Designing a nanobody against a CobQ/CobB/MinD/ParA domain protein

The target is a CobQ/CobB/MinD/ParA nucleotide binding domain-containing protein from Actinomycetes. Its sequence is: MARVHVIANQKGGVGKTTVTVNLAAVVADTLGGSTDAPPVLGVSTDPQASMLEWANRVGDALPFDFEQCHDNPALLSKLRDIDRYAHIFVDTPGSLEDESILRTVLAQADDVIVPLEPEPMSFSPAARSIQRLVVPLGVPWRVLLNNWDPRDGEADLTQTREYAAARGWPCFNTVVRHYKLHTRASAEGVTVVQYAKNRVALEARQDFFKLALEVLGGQGGTARHAAVSANGDPANDATVGVYGVNAGEHAREA

The binder is a 118-residue nanobody, numbered sequentially rather than by an antibody scheme. It starts as: QVQLVESGGGLVQAGGSLRLSCAASGSNFSAYIMGWYRQAPGKERELVAAIAANGSSTYYADSVKGRFTISRDNAKNTVYLQMNSLKPEDTAVYYCAALLIAPSEFYWGQGTQVTVSS

Modelled complex:
């Protein structure tokens, strides 16, 4: 069965589409080496077609398969049943008026990624989205600090982490930084794996590579969660400190 | 299923270099993302570096950027961590890790000790 990763926040402009496209691209690229059939699907449910226009501009260089599904609720209700894909990344609408589509997608989610800009005006809208839409699902979810500009210093990150911690919100260790490259990527028809090879572009790719490791590593191996203390030092070869890492340890280390 | 065996750890003076190796056994090495984690006494395990299956993407923790280099040799089923300009704060047990994305599987090595003396 495919793993369905839903990128959700009902505040506009938090970078859901950029996260969806570039996370899918990095996951497909890291599997790659094969262009024949990367087992990654990107799905747009936003009727504003911005992800579709981006995918069309990338064209044949798009490293993952893409579907625009705002008008296909039958597909949206069966995402995890699509055998061809190992990972499906879903961009969601930023409007409450699309709630039945959003709930259909969220019912398919194996996990939810909630992008949050590190600025106080974003906090209450994110809190309402989390409380109303995400927490009731009972699926794993984490906040992604997105669009952080290092030139603004770390105070905004610290404040945002404190706000999340006060509410018991799990956060990714990864912070996706704000780069000029990201703000122009859709118009230029590129994803993060296609940026020009300079230091800033390599840093931008590394943000999404680290995110991919956290998204996929923390989810992997539920069946491989060993009863690890039965035979001595299994903690050292333990199932994925990734489970413990995503649930607590990585939240403090990155 | 994959088994991971680290080697190359040891004692080194500050400013020195070490090269860690992680030999993987089992099929499908070229399908794994490979990584190095470390755990210092009293601290949590942290990701140090990672490399995509095809080598196209790498990650480095800020504390090691410019000093450490991850690489892989898929013909030898081996991932390396070249550690230069070592500092006492690099002292830790270093663990090799392998992540298969499809299906999602994650494996650890047994670890190798690196000790950097002042």
């Amino acid at each position: 069965m495919a793993r369905v990763h839903v990128i959700a926040n009902q505040k506009g402009g938090v970078g859901k589409t950029t996260v969806t496209v570039n996370l899918a691209a990095v996951v497909a690229d890291t599997l790659g080496g094969s262009t024949d059939a990367p087992p990654v699907l990107g799905v747009s449910t936003d009727p504003q077609a911005s992800m579709l226009e981006w995918a069309n501009r990338v064209g044949d260089a798009l490293p993952f398969d893409f579907e625009q599904c705002h008008d296909n609720p039958a597909l949206l209700s069966k995402l995890r049943d699509i055998d061809r894909y190992a990972h499906i990344f879903v961009d969601t609408p930023g409007s409450l008026e699309d709630e039945s589509i959003l709930r259909t997608v969220l019912a398919q989610a194996d996990d939810v990624i909630v992008p949050l800009e590190p600025e106080p005006m974003s906090f209450s809208p994110a809190a309402r989205s989390i409380q109303r839409l995400v927490v009731p699902l009972g699926v794993p979810w984490r906040v992604l600090l997105n669009n952080w500009d290092p030139r603004d210093g770390e105070a905004d990150l610290t404040q945002t982490r404190e706000y999340a911690a006060a509410r018991g919100w799990p956060c990714f260790n990864t912070v996706v930084r704000h780069y000029k490259l990201h703000t122009r990527a859709s118009a230029e028809g590129v994803t993060v794996v296609q940026y020009a090879k300079n230091r800033v572009a390599l840093e931008a790719r590394q943000d999404f590579f680290k995110l991919a490791l956290e998204v996929l590593g923390g989810q992997g191996g539920t069946a491989r969660h060993a009863a690890v203390s039965a035979n001595g030092d299994p903690a050292n070869d333990a199932t994925v400190g990734v489970y413990g890492v995503n649930a607590g340890e990585h939240a403090r280390e990155a | 299923q994959v088994q991971l065996v680290e080697s190359g750890g040891g004692l080194v003076q500050a400013g020195g270099s070490l090269r860690l190796s992680c030999a993987a056994s089992g099929s499908n090495f070229s399908a794994y993302i490979m990584g190095w984690y470390r755990q210092a006494p009293g601290k949590e395990r942290e990701l140090v570096a990672a490399i995509a299956a095809n080598g196209s993407s790498t990650y480095y923790a800020d504390s090691v950027k410019g000093r450490f280099t991850i690489s892989r040799d898929n013909a030898k089923n081996t991932v390396y961590l070249q550690m230069n300009s070592l500092k006492p704060e690099d002292t830790a047990v270093y663990y090799c890790a392998a992540l298969l994305i499809a299906p999602s599987e994650f494996y650890w090595g047994q670890g190798t000790q690196v000790t950097v003396s002042s």

The site on the target is largely helical. One stretch supplies Asp29, Thr30 and Leu31, another supplies Arg205, Gln206, Phe209, Lys210, Leu213, Leu216 and Gly217, and His87 lies on a strand. The nanobody meets this surface mainly through its CDR2 and CDR3 loops. All structures and outcomes here are computational estimates, and none has been measured. Each step edits the working design, the best so far.

What happens with Asn54Lys and Ser56Tyr in CDR2? Asn54 hydrogen-bonds to the backbone of the target's Asp29, while Ser56 bonds to Asp29 and, through its backbone, to the target's Arg205. The pair is expected to hurt, and the starting sequence stays. In a shifted pose, Lys54 rests against the target's Gly32 and Tyr56 only grazes Asp29, Val193 and Arg205. Trading hydrogen bonds for loose contact probably costs the design, though neither edit can be blamed alone.

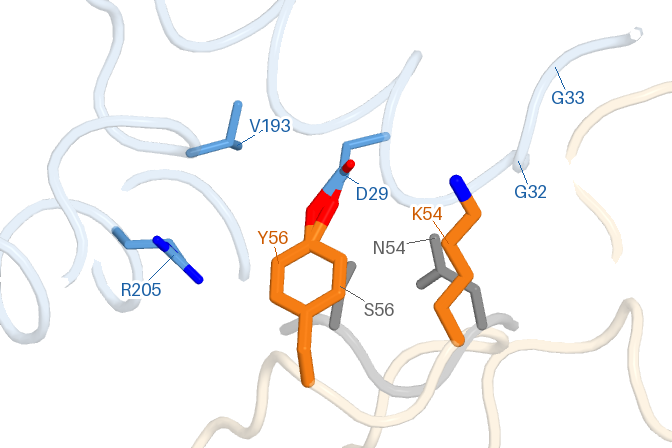
Asn54Lys and Ser56Tyr are shown with the target's Asp29, Gly32 and Arg205, with old side chains in gray, new ones in orange and target residues in blue. The close-ups each come from a single predicted structure, whose polar contacts are dashed; the text follows the consensus of the predictions, so the two can differ.

What about the next CDR2 position, with Ser57Leu? The serine lies against the target's Phe209. This edit is predicted to improve binding and joins the working design. Leu57 touches both Phe209 and Arg205, and a larger nonpolar side chain plausibly covers the ring and the arginine's carbon stem better. The pose also moves, bringing the binder's Tyr59 against the target's Gln206 and letting its Ser104 hydrogen-bond to the target's Arg3.

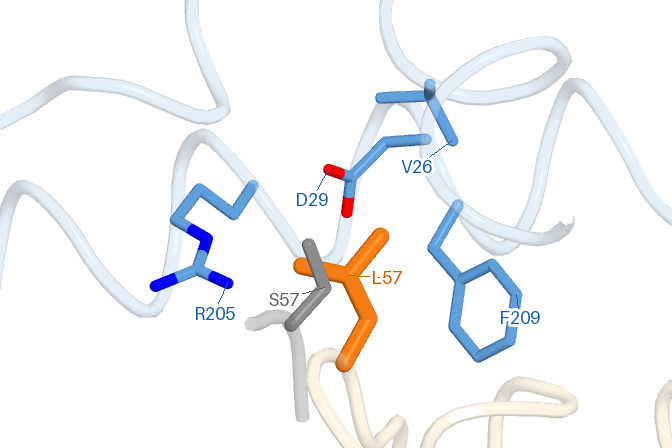
Ser57Leu is shown with the target's Arg205 and Phe209.

How does CDR3 respond to Ile101Val and Phe106Met? Ile101 contacts the target's Val27 and Leu31 and makes a backbone hydrogen bond to His87, while Phe106 lies over the target's Gly217 and Gly218. The result is a predicted gain, and both edits are kept. Val101 retains Leu31 and the His87 bond while exchanging Val27 for Leu216. Met106 keeps Gly217, and the binder's Ser104 loses its bond to Arg3. Trimmer side chains that remain nonpolar may let the loop settle better, but the credit belongs to the pair.

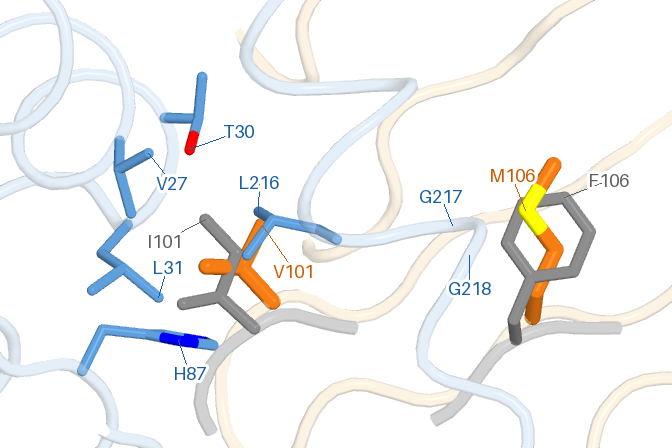
Ile101Val and Phe106Met are shown with the target's Val27, Leu31, His87, Leu216 and Gly217.

Now what do Val101His and Ser104Arg do in the same loop? Val101 sits against the target's Leu31 and Leu216 with its backbone bonded to His87, and Ser104 hydrogen-bonds to the backbone of Leu216. The variant is predicted to bind much more weakly and is set aside. His101 holds on to Leu31 alone. Arg104 touches Leu216 and bonds to the target's Val215 backbone, but it also presses against the positively charged Arg3. The lost contacts, the charge repulsion or both could be responsible.

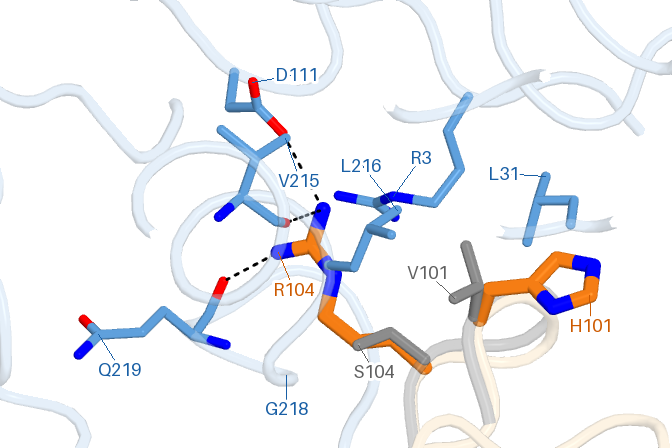
Val101His and Ser104Arg are shown with the target's Arg3, Leu31, Val215 and Leu216, with the old binder laid onto the new pose.

And Ser104Ala by itself? This removes the hydroxyl from the serine that bonds to the target's Leu216 backbone. Predicted binding is essentially unchanged, so Ser104 stays. The alanine simply rests against Leu216, which suggests that the hydrogen bond is worth little more than a small nonpolar contact.

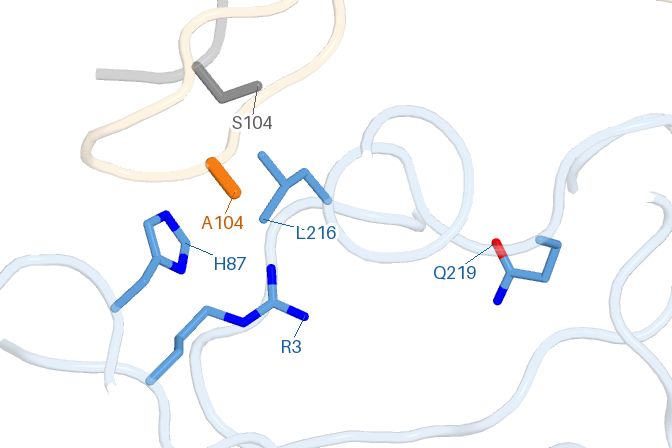
Ser104Ala is shown with the target's Arg3 and Leu216.

Back in CDR2, what does Ser56Arg do? In the working design, Ser56 only brushes the target's Asp29. The edit is expected to make little difference and is not kept. Arg56 does form a salt bridge with Asp29 and a hydrogen bond to its backbone. The cost of taking charged groups out of water and fixing a flexible side chain may cancel that benefit.

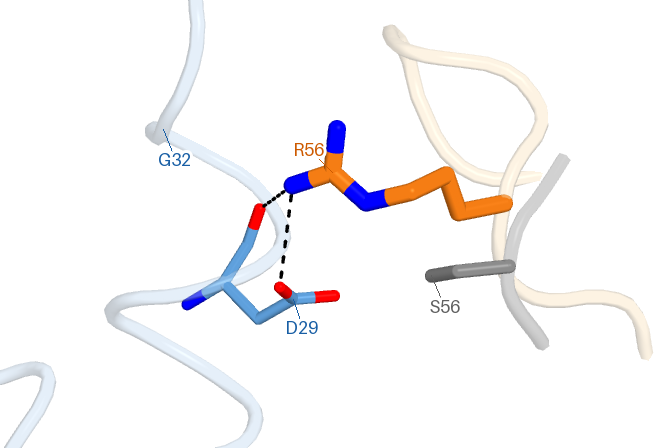
Ser56Arg is shown with the target's Asp29 and Gly32.

What comes of Ala50Leu? This CDR2 alanine sits against the target's Phe209. The predicted loss is large, and the alanine stays. Leu50 reaches both Phe209 and Leu213, and the pose shifts so that the binder's Leu47 and Met106 meet Leu213 while its Ile33 loses that contact. The likely reading is that the larger side chain pushes a close-fitting surface out of register, so added contacts need not mean a better fit.

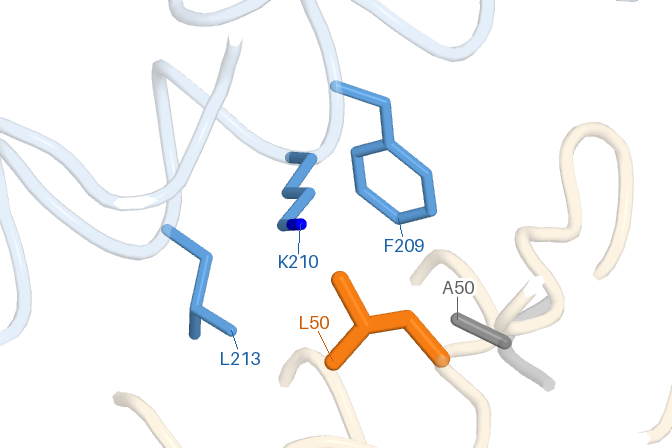
Ala50Leu is shown with the target's Phe209, Lys210 and Leu213.

How do Leu57Ile and Leu99Ser fare together? Leu57 contacts the target's Arg205 and Phe209, and Leu99 in CDR3 lies across the target's Leu213, Leu216 and Gly217. They are predicted to destabilize the complex considerably, and both leucines remain. Ile57 keeps the same partners, whereas Ser99 makes no lasting contact with the target. Uncovering that nonpolar patch is the more likely cause, although this step does not separate the edits.

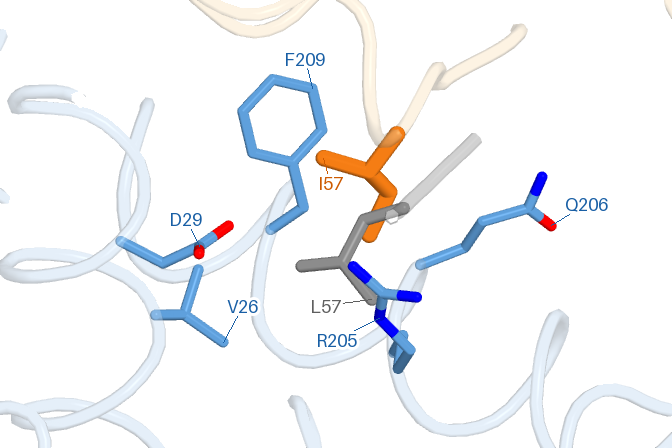
Leu57Ile is shown with the target's Arg205 and Phe209.

What if Leu57Asn is paired with Thr58Ile? Leu57 again starts against the target's Arg205 and Phe209, and Thr58 in CDR2 makes a backbone hydrogen bond to the target's Gln206. The prediction comes out about even, and the working design is unchanged. Asn57 still touches Phe209 and hydrogen-bonds to Asp29 and Arg205, while Ile58 preserves the backbone bond. Position 57 seems to border both polar and nonpolar groups, so hydrogen bonds may stand in for some of the leucine's packing.

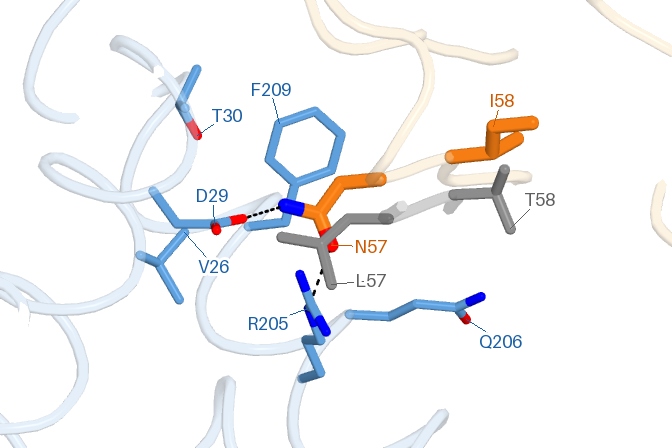
Leu57Asn and Thr58Ile are shown with the target's Asp29, Arg205, Gln206 and Phe209.

What does Thr58Pro do alone? The threonine's link to the target is that backbone bond to Gln206. There is no appreciable predicted gain or loss, so Thr58 stays. Pro58 keeps the bond, presumably through its carbonyl, since proline has no backbone NH, and the binder's Ala52 slips off Phe209. A contact made by the main chain would explain why the side chain matters so little.

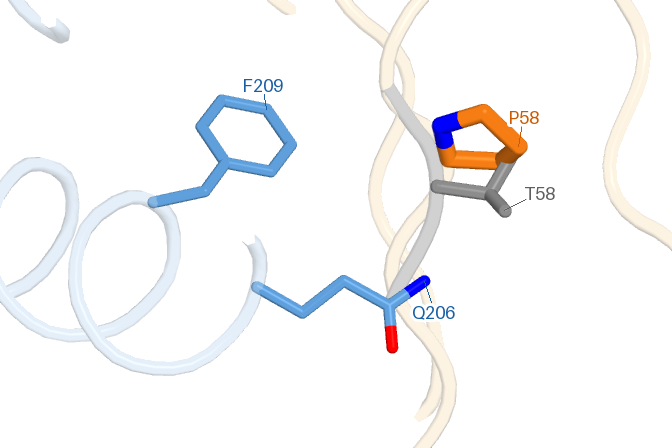
Thr58Pro is shown with the target's Gln206 and Phe209.

What about Ala52Ile with Thr58His? Ala52 in CDR2 touches the target's Phe209, and Thr58 has its backbone bond to Gln206. The variant is predicted to bind about as tightly as the working design and is not adopted. Ile52 adds contact with the target's Thr30, but His58 merely skims Gln206 and Phe209, and the binder's Tyr59 loses its hydrogen bond to the target's Lys210. Extra packing may offset the lost bonds, or none of these changes may matter much.

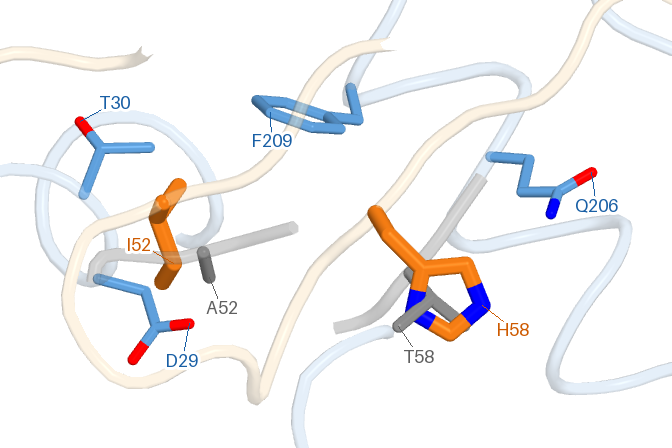
Ala52Ile and Thr58His are shown with the target's Thr30, Gln206 and Phe209.

What happens with Tyr32Asn in CDR1 and Ile51Trp in CDR2? Tyr32 has no consistent contact with the target, and Ile51 only just reaches the target's Phe209. The pair is expected to help, and both edits enter the working design. Asn32 lightly brushes the target's Thr30 and Leu31, Trp51 stays at the fringe of Phe209, and the binder's Thr58 loses its bond to Gln206 as the pose moves. These contacts do not explain the gain, though an indirect effect on loop shape is possible.

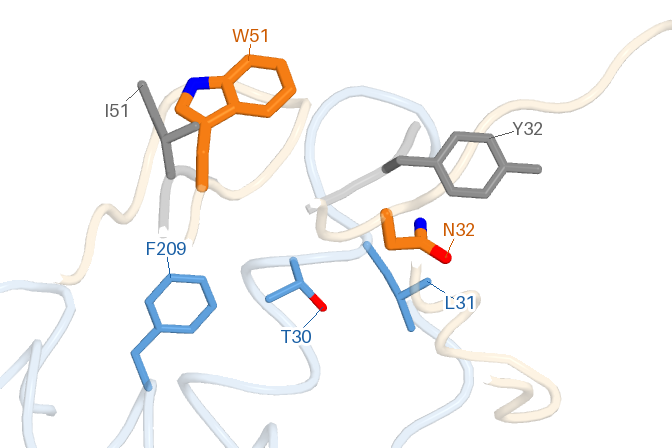
Tyr32Asn and Ile51Trp are shown with the target's Thr30, Leu31 and Phe209.

How do Ala50Val and Val101Thr play out? Ala50 sits against the target's Phe209, while Val101 contacts Leu31 and Leu216 and bonds to His87 through its backbone. The edits are predicted to impair binding severely and are dropped. The variant has no reliably modelled pose, so its contacts cannot be read. Valine adds bulk where leucine also fared poorly, and threonine brings a hydroxyl to a nonpolar spot, so either could contribute.

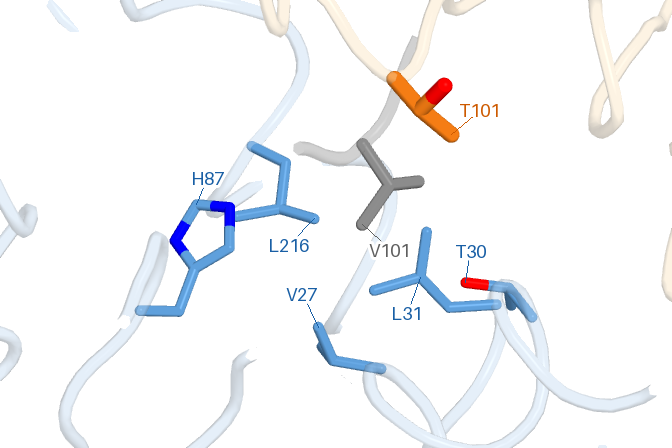
Val101Thr is shown with the target's Leu31, His87 and Leu216, with the variant laid onto the earlier design's pose.

And what does Ala102Arg do in CDR3? The alanine rests on the target's Leu31. The edit is expected to hurt a great deal, so Ala102 stays. In a shifted pose, Arg102 leaves Leu31, touches the target's Ala86 and hydrogen-bonds to the backbone of the target's Arg84. A long, charged side chain apparently cannot fill the alanine's place, and its new contacts do not seem to compensate.

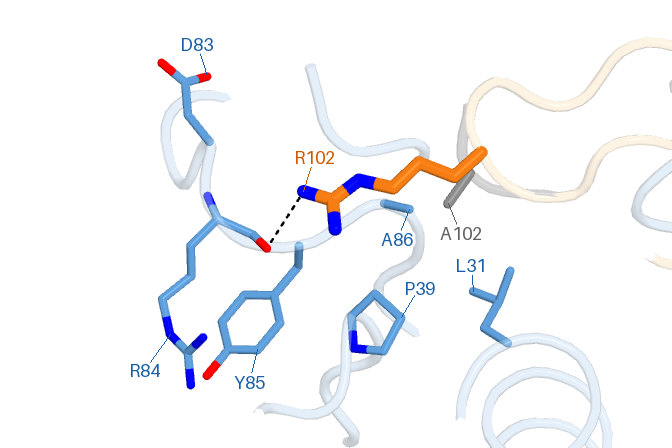
Ala102Arg is shown with the target's Leu31, Arg84 and Ala86.

The best design overall carries Tyr32Asn, Ile51Trp, Ser57Leu, Ile101Val and Phe106Met. It is predicted to bind far more tightly than the start, with a confidently modelled interface. Its sequence is: QVQLVESGGGLVQAGGSLRLSCAASGSNFSANIMGWYRQAPGKERELVAAWAANGSLTYYADSVKGRFTISRDNAKNTVYLQMNSLKPEDTAVYYCAALLVAPSEMYWGQGTQVTVSS

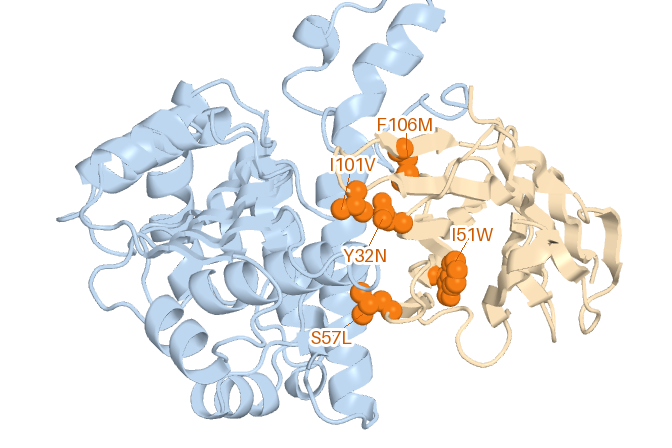
The whole final complex is shown with the target in pale blue, the binder in pale orange and the side chains that differ from the start as orange spheres.

So what does this target want from a binder? The predictions favor closely fitted nonpolar cover of two patches. Around the target's Phe209, the binder uses Ile33, Tyr59, a small alanine at 50 and a leucine at 57, where asparagine also appears tolerable. Across the target's Leu31, Leu216 and Gly217, the favored arrangement is Leu99, Val101 with its backbone bond to His87, a small Ala102, and Met106. At the polar edge, Asn54 and Ser56 hydrogen-bond to the target's Asp29, and a salt bridge from position 56 brings no predicted advantage. Position 58 accepts varied side chains, position 104 takes serine or alanine, and Asn32 with Trp51 is favored as a pair for unclear reasons.

The predictions argue most directly against added bulk at binder position 50 and arginine at 102. On the less certain evidence of paired edits, they also disfavor polar residues at 99 and 101, arginine at 104 beside the target's Arg3, and large replacements at 54 and 56 that give up the bonds to Asp29.